Target, DUF732 domain-containing protein: MRIRWGLYTVFAAMTVGCGGAPVQEAPTTSAAQKPAILPQTSVDMSGWRAEILAASPDASPDMARMYELTVKNCDKTVNEFESMIAADTDGTMTIVRRGMRYVCPTRLERVNQAQSNNNQGGRDVDRACDTAPANRTQREQDLAAAAGC

Starting 64-residue minibinder: KKPFANLLKNPKIRDIYKRTGGKVFKEYFEKMKKAKSLEDKIEISGELIDVVKKGEKIIEEEEK

In silico complex, binder last:
């Protein structure tokens, strides 16, 4: 069973033109009609490259490879981004987010959620560890045990 | 007090790091340190998912 009309095959539903050329109809766009991962021909590759070079002037990015790697990240889960964020020591997630903003901007909410989850987990663990054992709730006792404090 | 501050923000990663002595992450960090291009860094960052699975497996076997 392959139901893919909601992902890639809705181009016909977006065209209202009668004539040989597709109508470019920007004012009637709907988020539900736009694919979450943009095809490479729809991505602003020159703008993306310019932003990369503004942040990293010595970079020499292969934009086709950047696109393919970003597509893989566009399909990652919140939990997978939590792990990638937690292990990021040199700012690679900034590069990942930048690419996703061009290729799959609606999927950035997964990365934002993952960051929020990590921030909350860190605060919850710190709070639990800073709470005297006699005063801990059950959840705080569980977190403190998991953290080894 | 909090070595590798980003790792400490995620309790699962923190637990894996402490219980494996950081060994499962060392190859990942060495690859990332040697990465010359943004593309390589992005690719290596995705490989972390497999590193985490390896760490979870090690801990599961220790609990047997």
């Amino acid at each position: 069973m392959r139901i893919r009309w909601g992902l890639y095959t809705v181009f016909a539903a977006m065209t209202v033109g009668c004539g040989g050329a597709p109508v470019q109809e920007a004012p009637t766009t709907s988020a539900a009609q736009k694919p979450a991962i943009l095809p490479q021909t729809s991505v602003d590759m020159s703008g993306w490259r310019a932003e990369i070079l503004a942040a990293s002037p010595d970079a020499s990015p292969d934009m086709a490879r950047m696109y393919e790697l970003t597509v893989k990240n566009c399909d990652k889960t919140v939990n997978e981004f939590e792990s990638m964020i937690a292990a990021d020591t040199d700012g690679t997630m900034t590069i990942v987010r930048r690419g996703m903003r061009y290729v799959c901007p609606t999927r950035l909410e997964r990365v934002n959620q993952a960051q929020s989850n990590n921030n909350q987990g860190g605060r919850d663990v710190d709070r639990a560890c800073d709470t005297a054992p006699a005063n801990r709730t059950q959840r705080e006792q569980d977190l403190a045990a998991a953290a080894g404090c | 007090k909090k070595p590798f501050a980003n790792l400490l923000k995620n309790p699962k990663i923190r637990d894996i790091y402490k219980r494996t002595g950081g060994k499962v992450f060392k190859e990942y960090f060495e690859k990332m340190k040697k990465a010359k291009s943004l593309e390589d860094k992005i690719e290596i960052s995705g490989e972390l998912i497999d590193v985490v699975k390896k760490g979870e497996k090690i801990i599961e076997e220790e609990e047997k």

Nothing was measured in the laboratory: all structures were computed, and each effect was judged from the predicted interface.

## Design 1: L7R + E39R

L7R + E39R sharply decreased predicted affinity, so the starting design remained the running best. Binder L7, in a loop, had formed a backbone hydrogen bond with target A86 and rested against A87. Binder E39, in helix 3, had lain against target P61, R65, M66 and L69 and hydrogen-bonded to the D62 backbone. The variant could not be placed reliably. Repulsion from target R65 is plausible, but neither replacement was isolated.

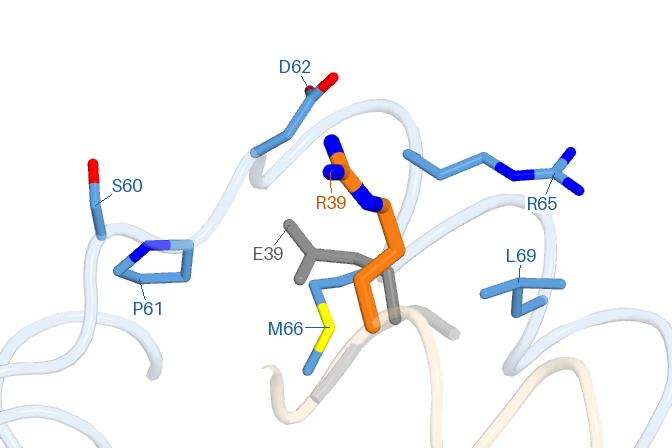
E39R beside target P61, D62, R65, M66 and L69, with the old side chain gray, the new one orange and target residues blue. Here and below, any dashes link polar atoms that lie close in one sampled model; the discussion ignores those that don't recur across predictions.

## Design 2: D40S

Predicted affinity was essentially unchanged by D40S. This helix 3 position lost its salt bridge to target R65, and serine found no lasting partner. The bridge seemed dispensable, perhaps because binder E43 also paired with R65.

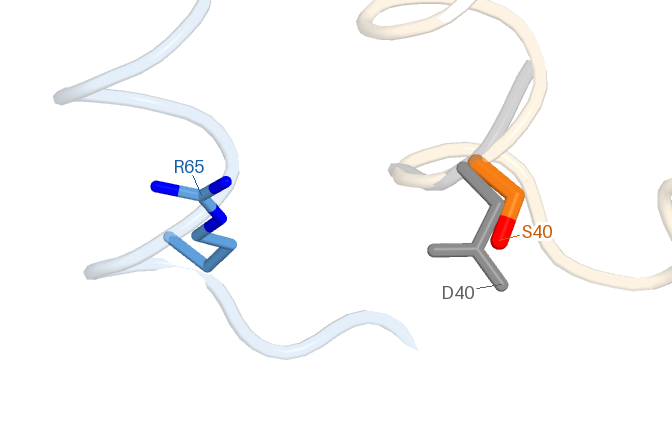
D40S with target R65.

## Design 3: N10S + L48V

With N10S + L48V, predicted affinity increased, giving a new running best. In binder helix 1, N10 had touched target A86 and hydrogen-bonded to N118, whereas serine only grazed them. In helix 3, V48 kept leucine's contacts with target S83 and A87 and added M84. The shorter nonpolar side chain may have seated better on this target helix, although the gain could have come from either replacement.

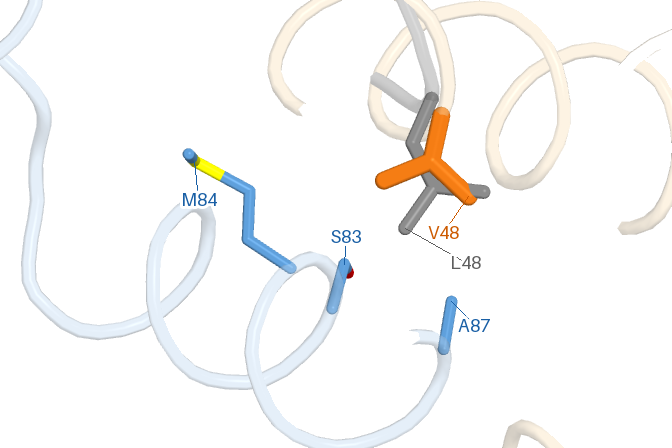
L48V with target S83, M84 and A87.

## Design 4: L7K + D15T

L7K + D15T left predicted affinity about level and was not kept. The binder loop lost its backbone hydrogen bond from position 7 to target A86, but binder K9 formed one instead, possibly compensating. In helix 1, D15 had lacked a stable partner, and threonine merely brushed target A146.

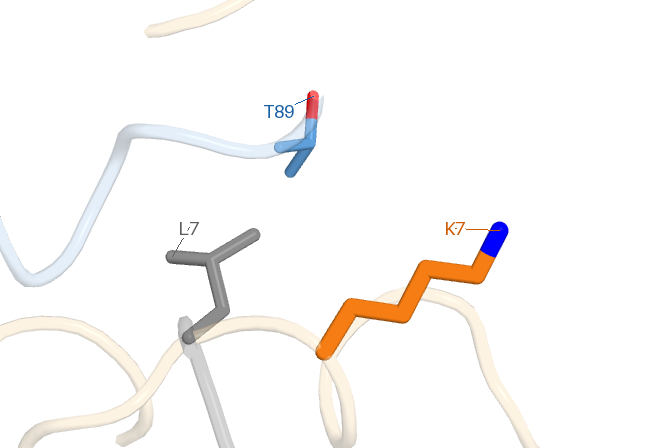
L7K with target T89, the old binder superimposed on the new pose.

## Design 5: F29M

No appreciable change in predicted affinity followed F29M. The phenylalanine, in binder helix 2, had only skimmed target A87 and T89, and methionine made no persistent contact, so there was apparently little to lose.

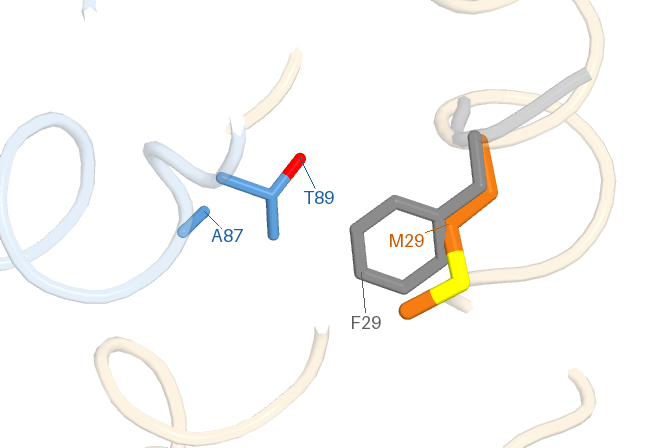
F29M with target A87 and T89.

## Design 6: P11L + I42W

Predicted affinity decreased steeply with P11L + I42W, and both were dropped. Binder position 11, in helix 1, shifted its contact from target G121 to L143. In helix 3, I42 had occupied a hydrophobic patch of target M66, L69, I95 and V96; tryptophan reached target W48 but lost V96. Binder E39 and V48 also lost contact with target L69 and S83, respectively. The bulky ring may have disturbed the seating of helix 3, though P11L could have contributed.

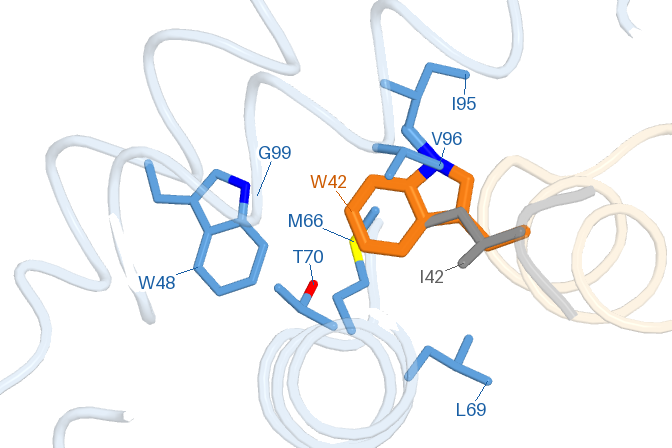
I42W among target W48, M66, L69, I95 and V96.

## Design 7: F4Y

F4Y had no clear effect on predicted affinity. The phenylalanine, in the binder loop, had made only glancing contact with target T89, and tyrosine's added hydroxyl found no steady partner on the target.

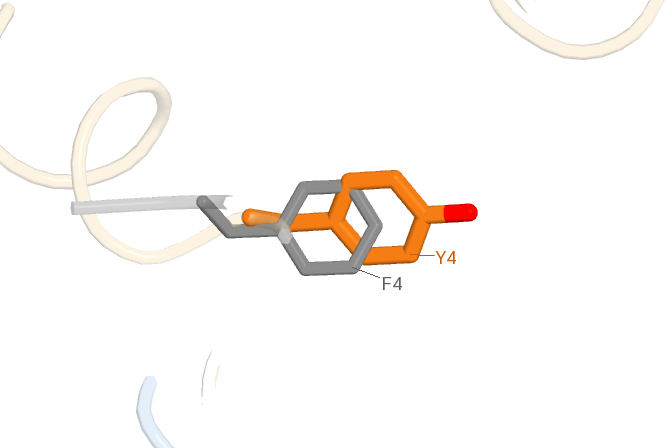
F4Y, the old binder superimposed on the new pose, with no target residue near enough to draw.

## Design 8: R14Q + I42L

After R14Q + I42L, predicted affinity held roughly steady, and neither was retained. In binder helix 1, R14 had leaned on target V125, while glutamine only grazed V125 and A147. Binder L42 preserved the contacts with target M66, L69, I95 and V96, consistent with a patch that accepted another aliphatic side chain of the same size.

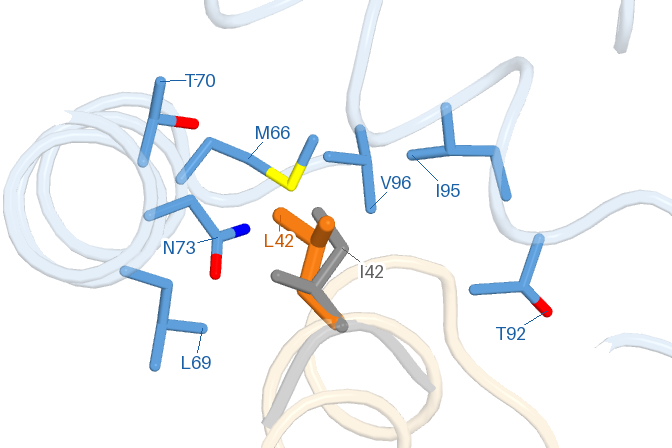
I42L among target M66, L69, I95 and V96.

## Design 9: F4I

F4I likewise left predicted affinity about the same. The binder's faint contact with target T89 disappeared, as did the backbone hydrogen bond from binder L7 to target A86. Together with F4Y, this suggested that position 4 contributed little.

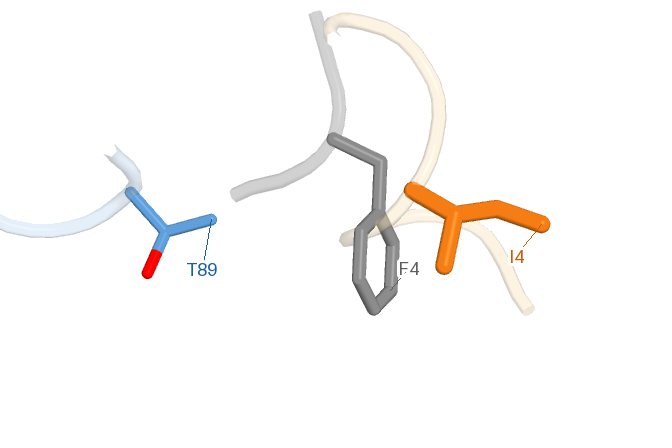
F4I with target T89.

## Design 10: L7I

Predicted affinity hardly moved with L7I. The β-branched isoleucine stayed only loosely in touch with target A86 and lacked leucine's backbone hydrogen bond to it, again suggesting that this bond was expendable.

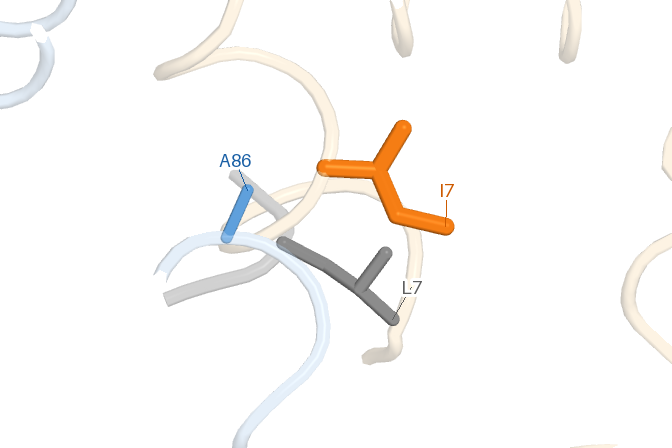
L7I with target A86.

## Design 11: I42T

I42T produced no real change in predicted affinity and was not kept. The smaller, polar threonine retained target L69 but lost M66, I95 and V96, while binder L38 gained contact with target I52. The contacts did not readily explain why so much hydrophobic packing could be spared.

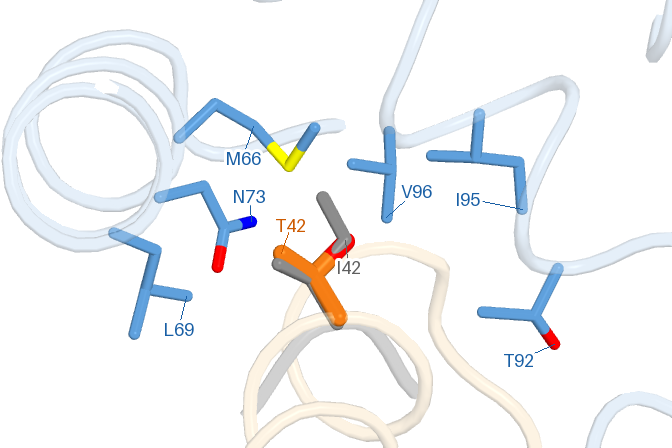
I42T among target M66, L69, I95 and V96.

## Design 12: P11Q

P11Q increased predicted affinity and was carried into the running best. Proline had sat against target G121, whereas glutamine only brushed D124. Elsewhere, binder R14 gained a hydrogen bond to the target G121 backbone and binder Y17 met target A146, while the loop lost its hydrogen bonds to target A86 and D88. Removing the rigid proline may have let helix 1 settle differently, so the benefit was probably indirect.

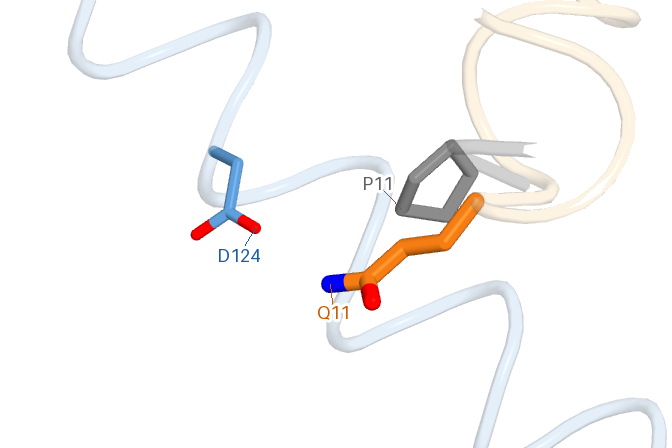
P11Q with target D124, the old binder superimposed on the new pose.

## Design 13: R14K

Predicted affinity decreased with R14K, although the charge was conserved. Binder R14 had hydrogen-bonded to the target G121 backbone and lain against L143; lysine only skimmed V125. The pose shifted, and binder L8 lost target A146 and A147. Arginine's longer reach and guanidinium group seemed to matter now, unlike in design 8, which preceded this hydrogen bond.

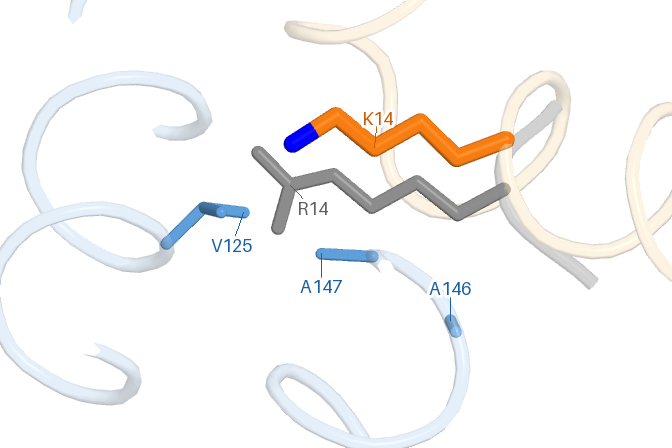
R14K with target V125, A146 and A147, the old binder superimposed on the new pose.

## Design 14: Q11N + K41E

Q11N + K41E decreased predicted affinity and was discarded. Binder N11, like the glutamine, touched the target only lightly, now at G121, V125 and L143. In helix 3, K41 had formed a salt bridge with target D90, whereas glutamate hydrogen-bonded to T92. Placing an acid near D90 was plausibly unfavorable, but its effect could not be separated from that of Q11N.

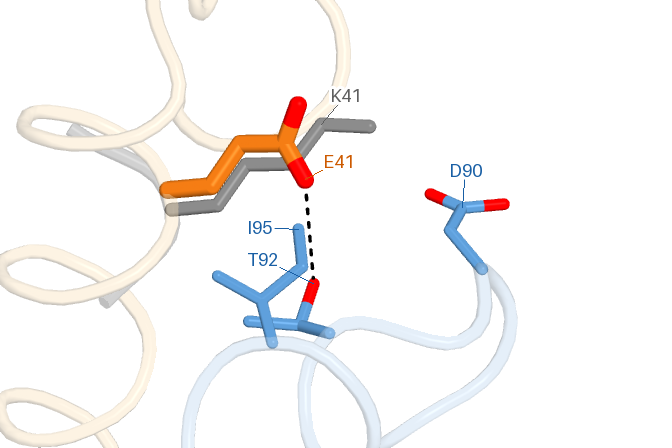
K41E with target D90, T92 and I95.

## Design 15: N6I + R14L

A decrease in predicted affinity followed N6I + R14L, leaving the running best in place. In the binder loop, N6 had grazed target A86 and D88, while isoleucine settled against T89. Binder L14 contacted target L143 and A146, but its side chain could not hydrogen-bond to G121. As with R14K, losing that bond may have been costly, although N6I was not tested alone.

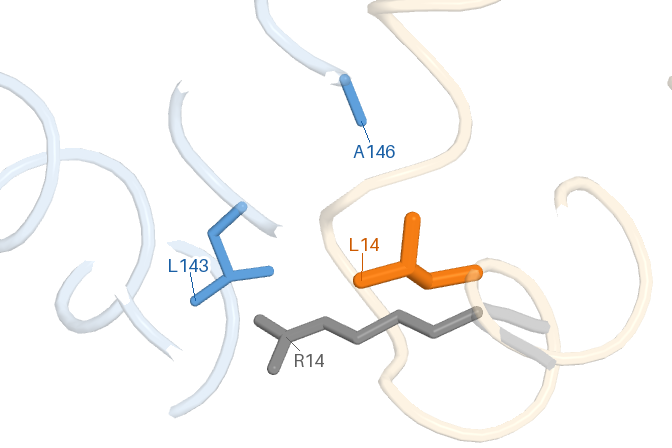
R14L with target L143 and A146, the old binder superimposed on the new pose.

## Design 16: D15V + F29Y

Predicted affinity increased with D15V + F29Y, and this design became the running best. Binder D15 had lacked a steady partner, whereas valine nestled against target V125, A146 and A147, a nonpolar surface better suited to it than to a carboxylate. Binder Y29 rested on target T89, which phenylalanine had only brushed. The pose also shifted: binder L7 moved from target A87 to L143, and binder K9 met target N79 and E82. Either replacement, or both, could have driven the gain.

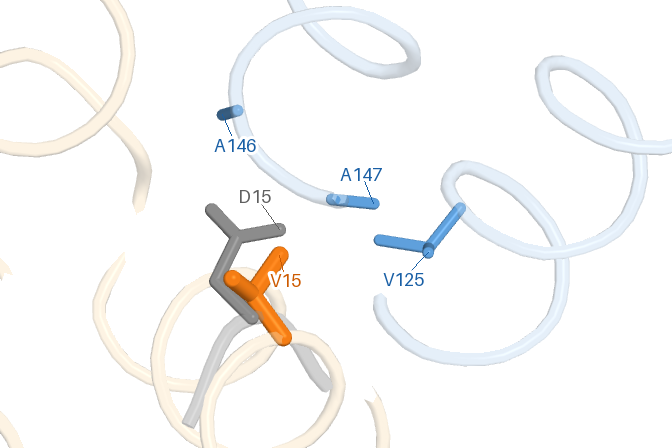
D15V with target V125, A146 and A147, the old binder superimposed on the new pose.

## Design 17: K9T + G46A

K9T + G46A made little difference to predicted affinity and was not retained. In binder helix 1, threonine kept lysine's contact with target N79 but lost E82. In helix 3, alanine, like glycine, only grazed target K76 and M84, so its methyl group apparently added little.

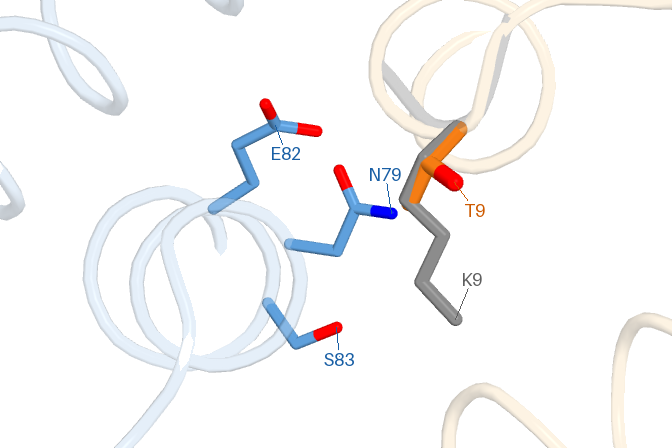
K9T with target N79, E82 and S83.

## Design 18: L7I

L7I decreased predicted affinity relative to the running best. Isoleucine still contacted target L143, as leucine had, but binder K9 lost its contact with target E82, and binder S10 lost its backbone hydrogen bond to E82 and its packing against N118. Branching near the backbone may have disturbed the start of helix 1 in this pose, whereas the same replacement had been neutral in the earlier pose of design 10.

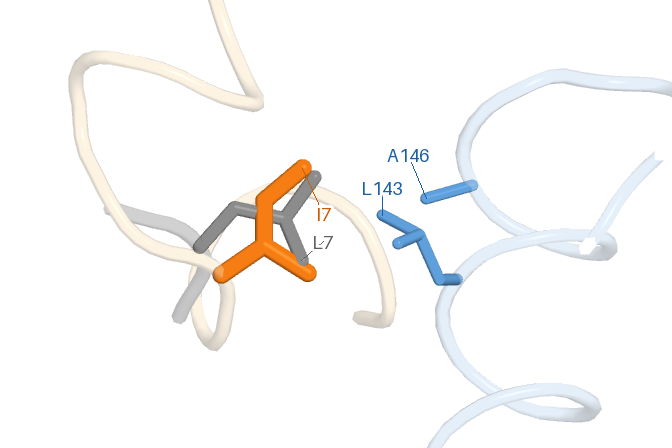
L7I with target L143 and A146.

## Final design and target preferences

Design 16 was the best overall. It carried N10S + P11Q + D15V + F29Y + L48V, had a confidently modelled interface, and showed a large increase in predicted affinity over the start.

Final sequence: KKPFANLLKSQKIRVIYKRTGGKVFKEYYEKMKKAKSLEDKIEISGEVIDVVKKGEKIIEEEEK

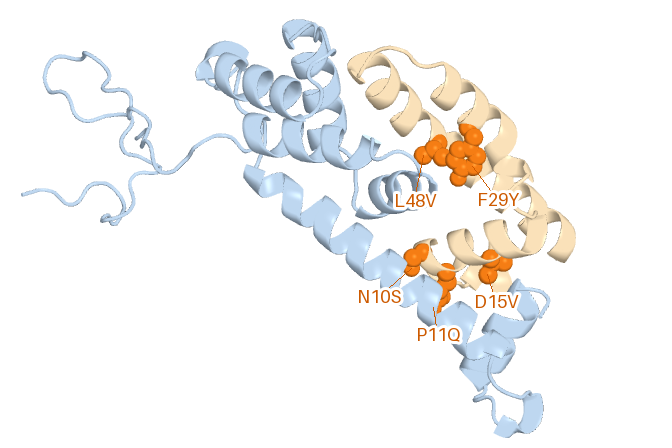
The final complex, with the target pale blue, the binder pale orange and side chains that differ from the start as orange spheres.

Binder helices 1 and 3 carried most of the interface. In helix 1, the predictions favored glutamine over proline at 11 and arginine at 14, which finally formed a hydrogen bond to target D124 and a salt bridge to D126, respectively. Favored in paired replacements were the small polar S10 near target N117 and N118, the nonpolar V15 against target V125, A146 and A147, and, in helix 2, the aromatic Y29 on target T89.

In helix 3, the predictions were consistent with acidic E39 near target R65, basic K41 opposite target D90, a modestly sized residue at 42 facing target M66, L69, I95 and V96, and compact V48 against target S83, M84 and A87. They argued against charge reversal at binder 39 or 41 and tryptophan at 42, though each was tested only alongside another replacement. They also disfavored lysine at binder 14 once P11Q was present, and isoleucine at binder 7 in the final pose.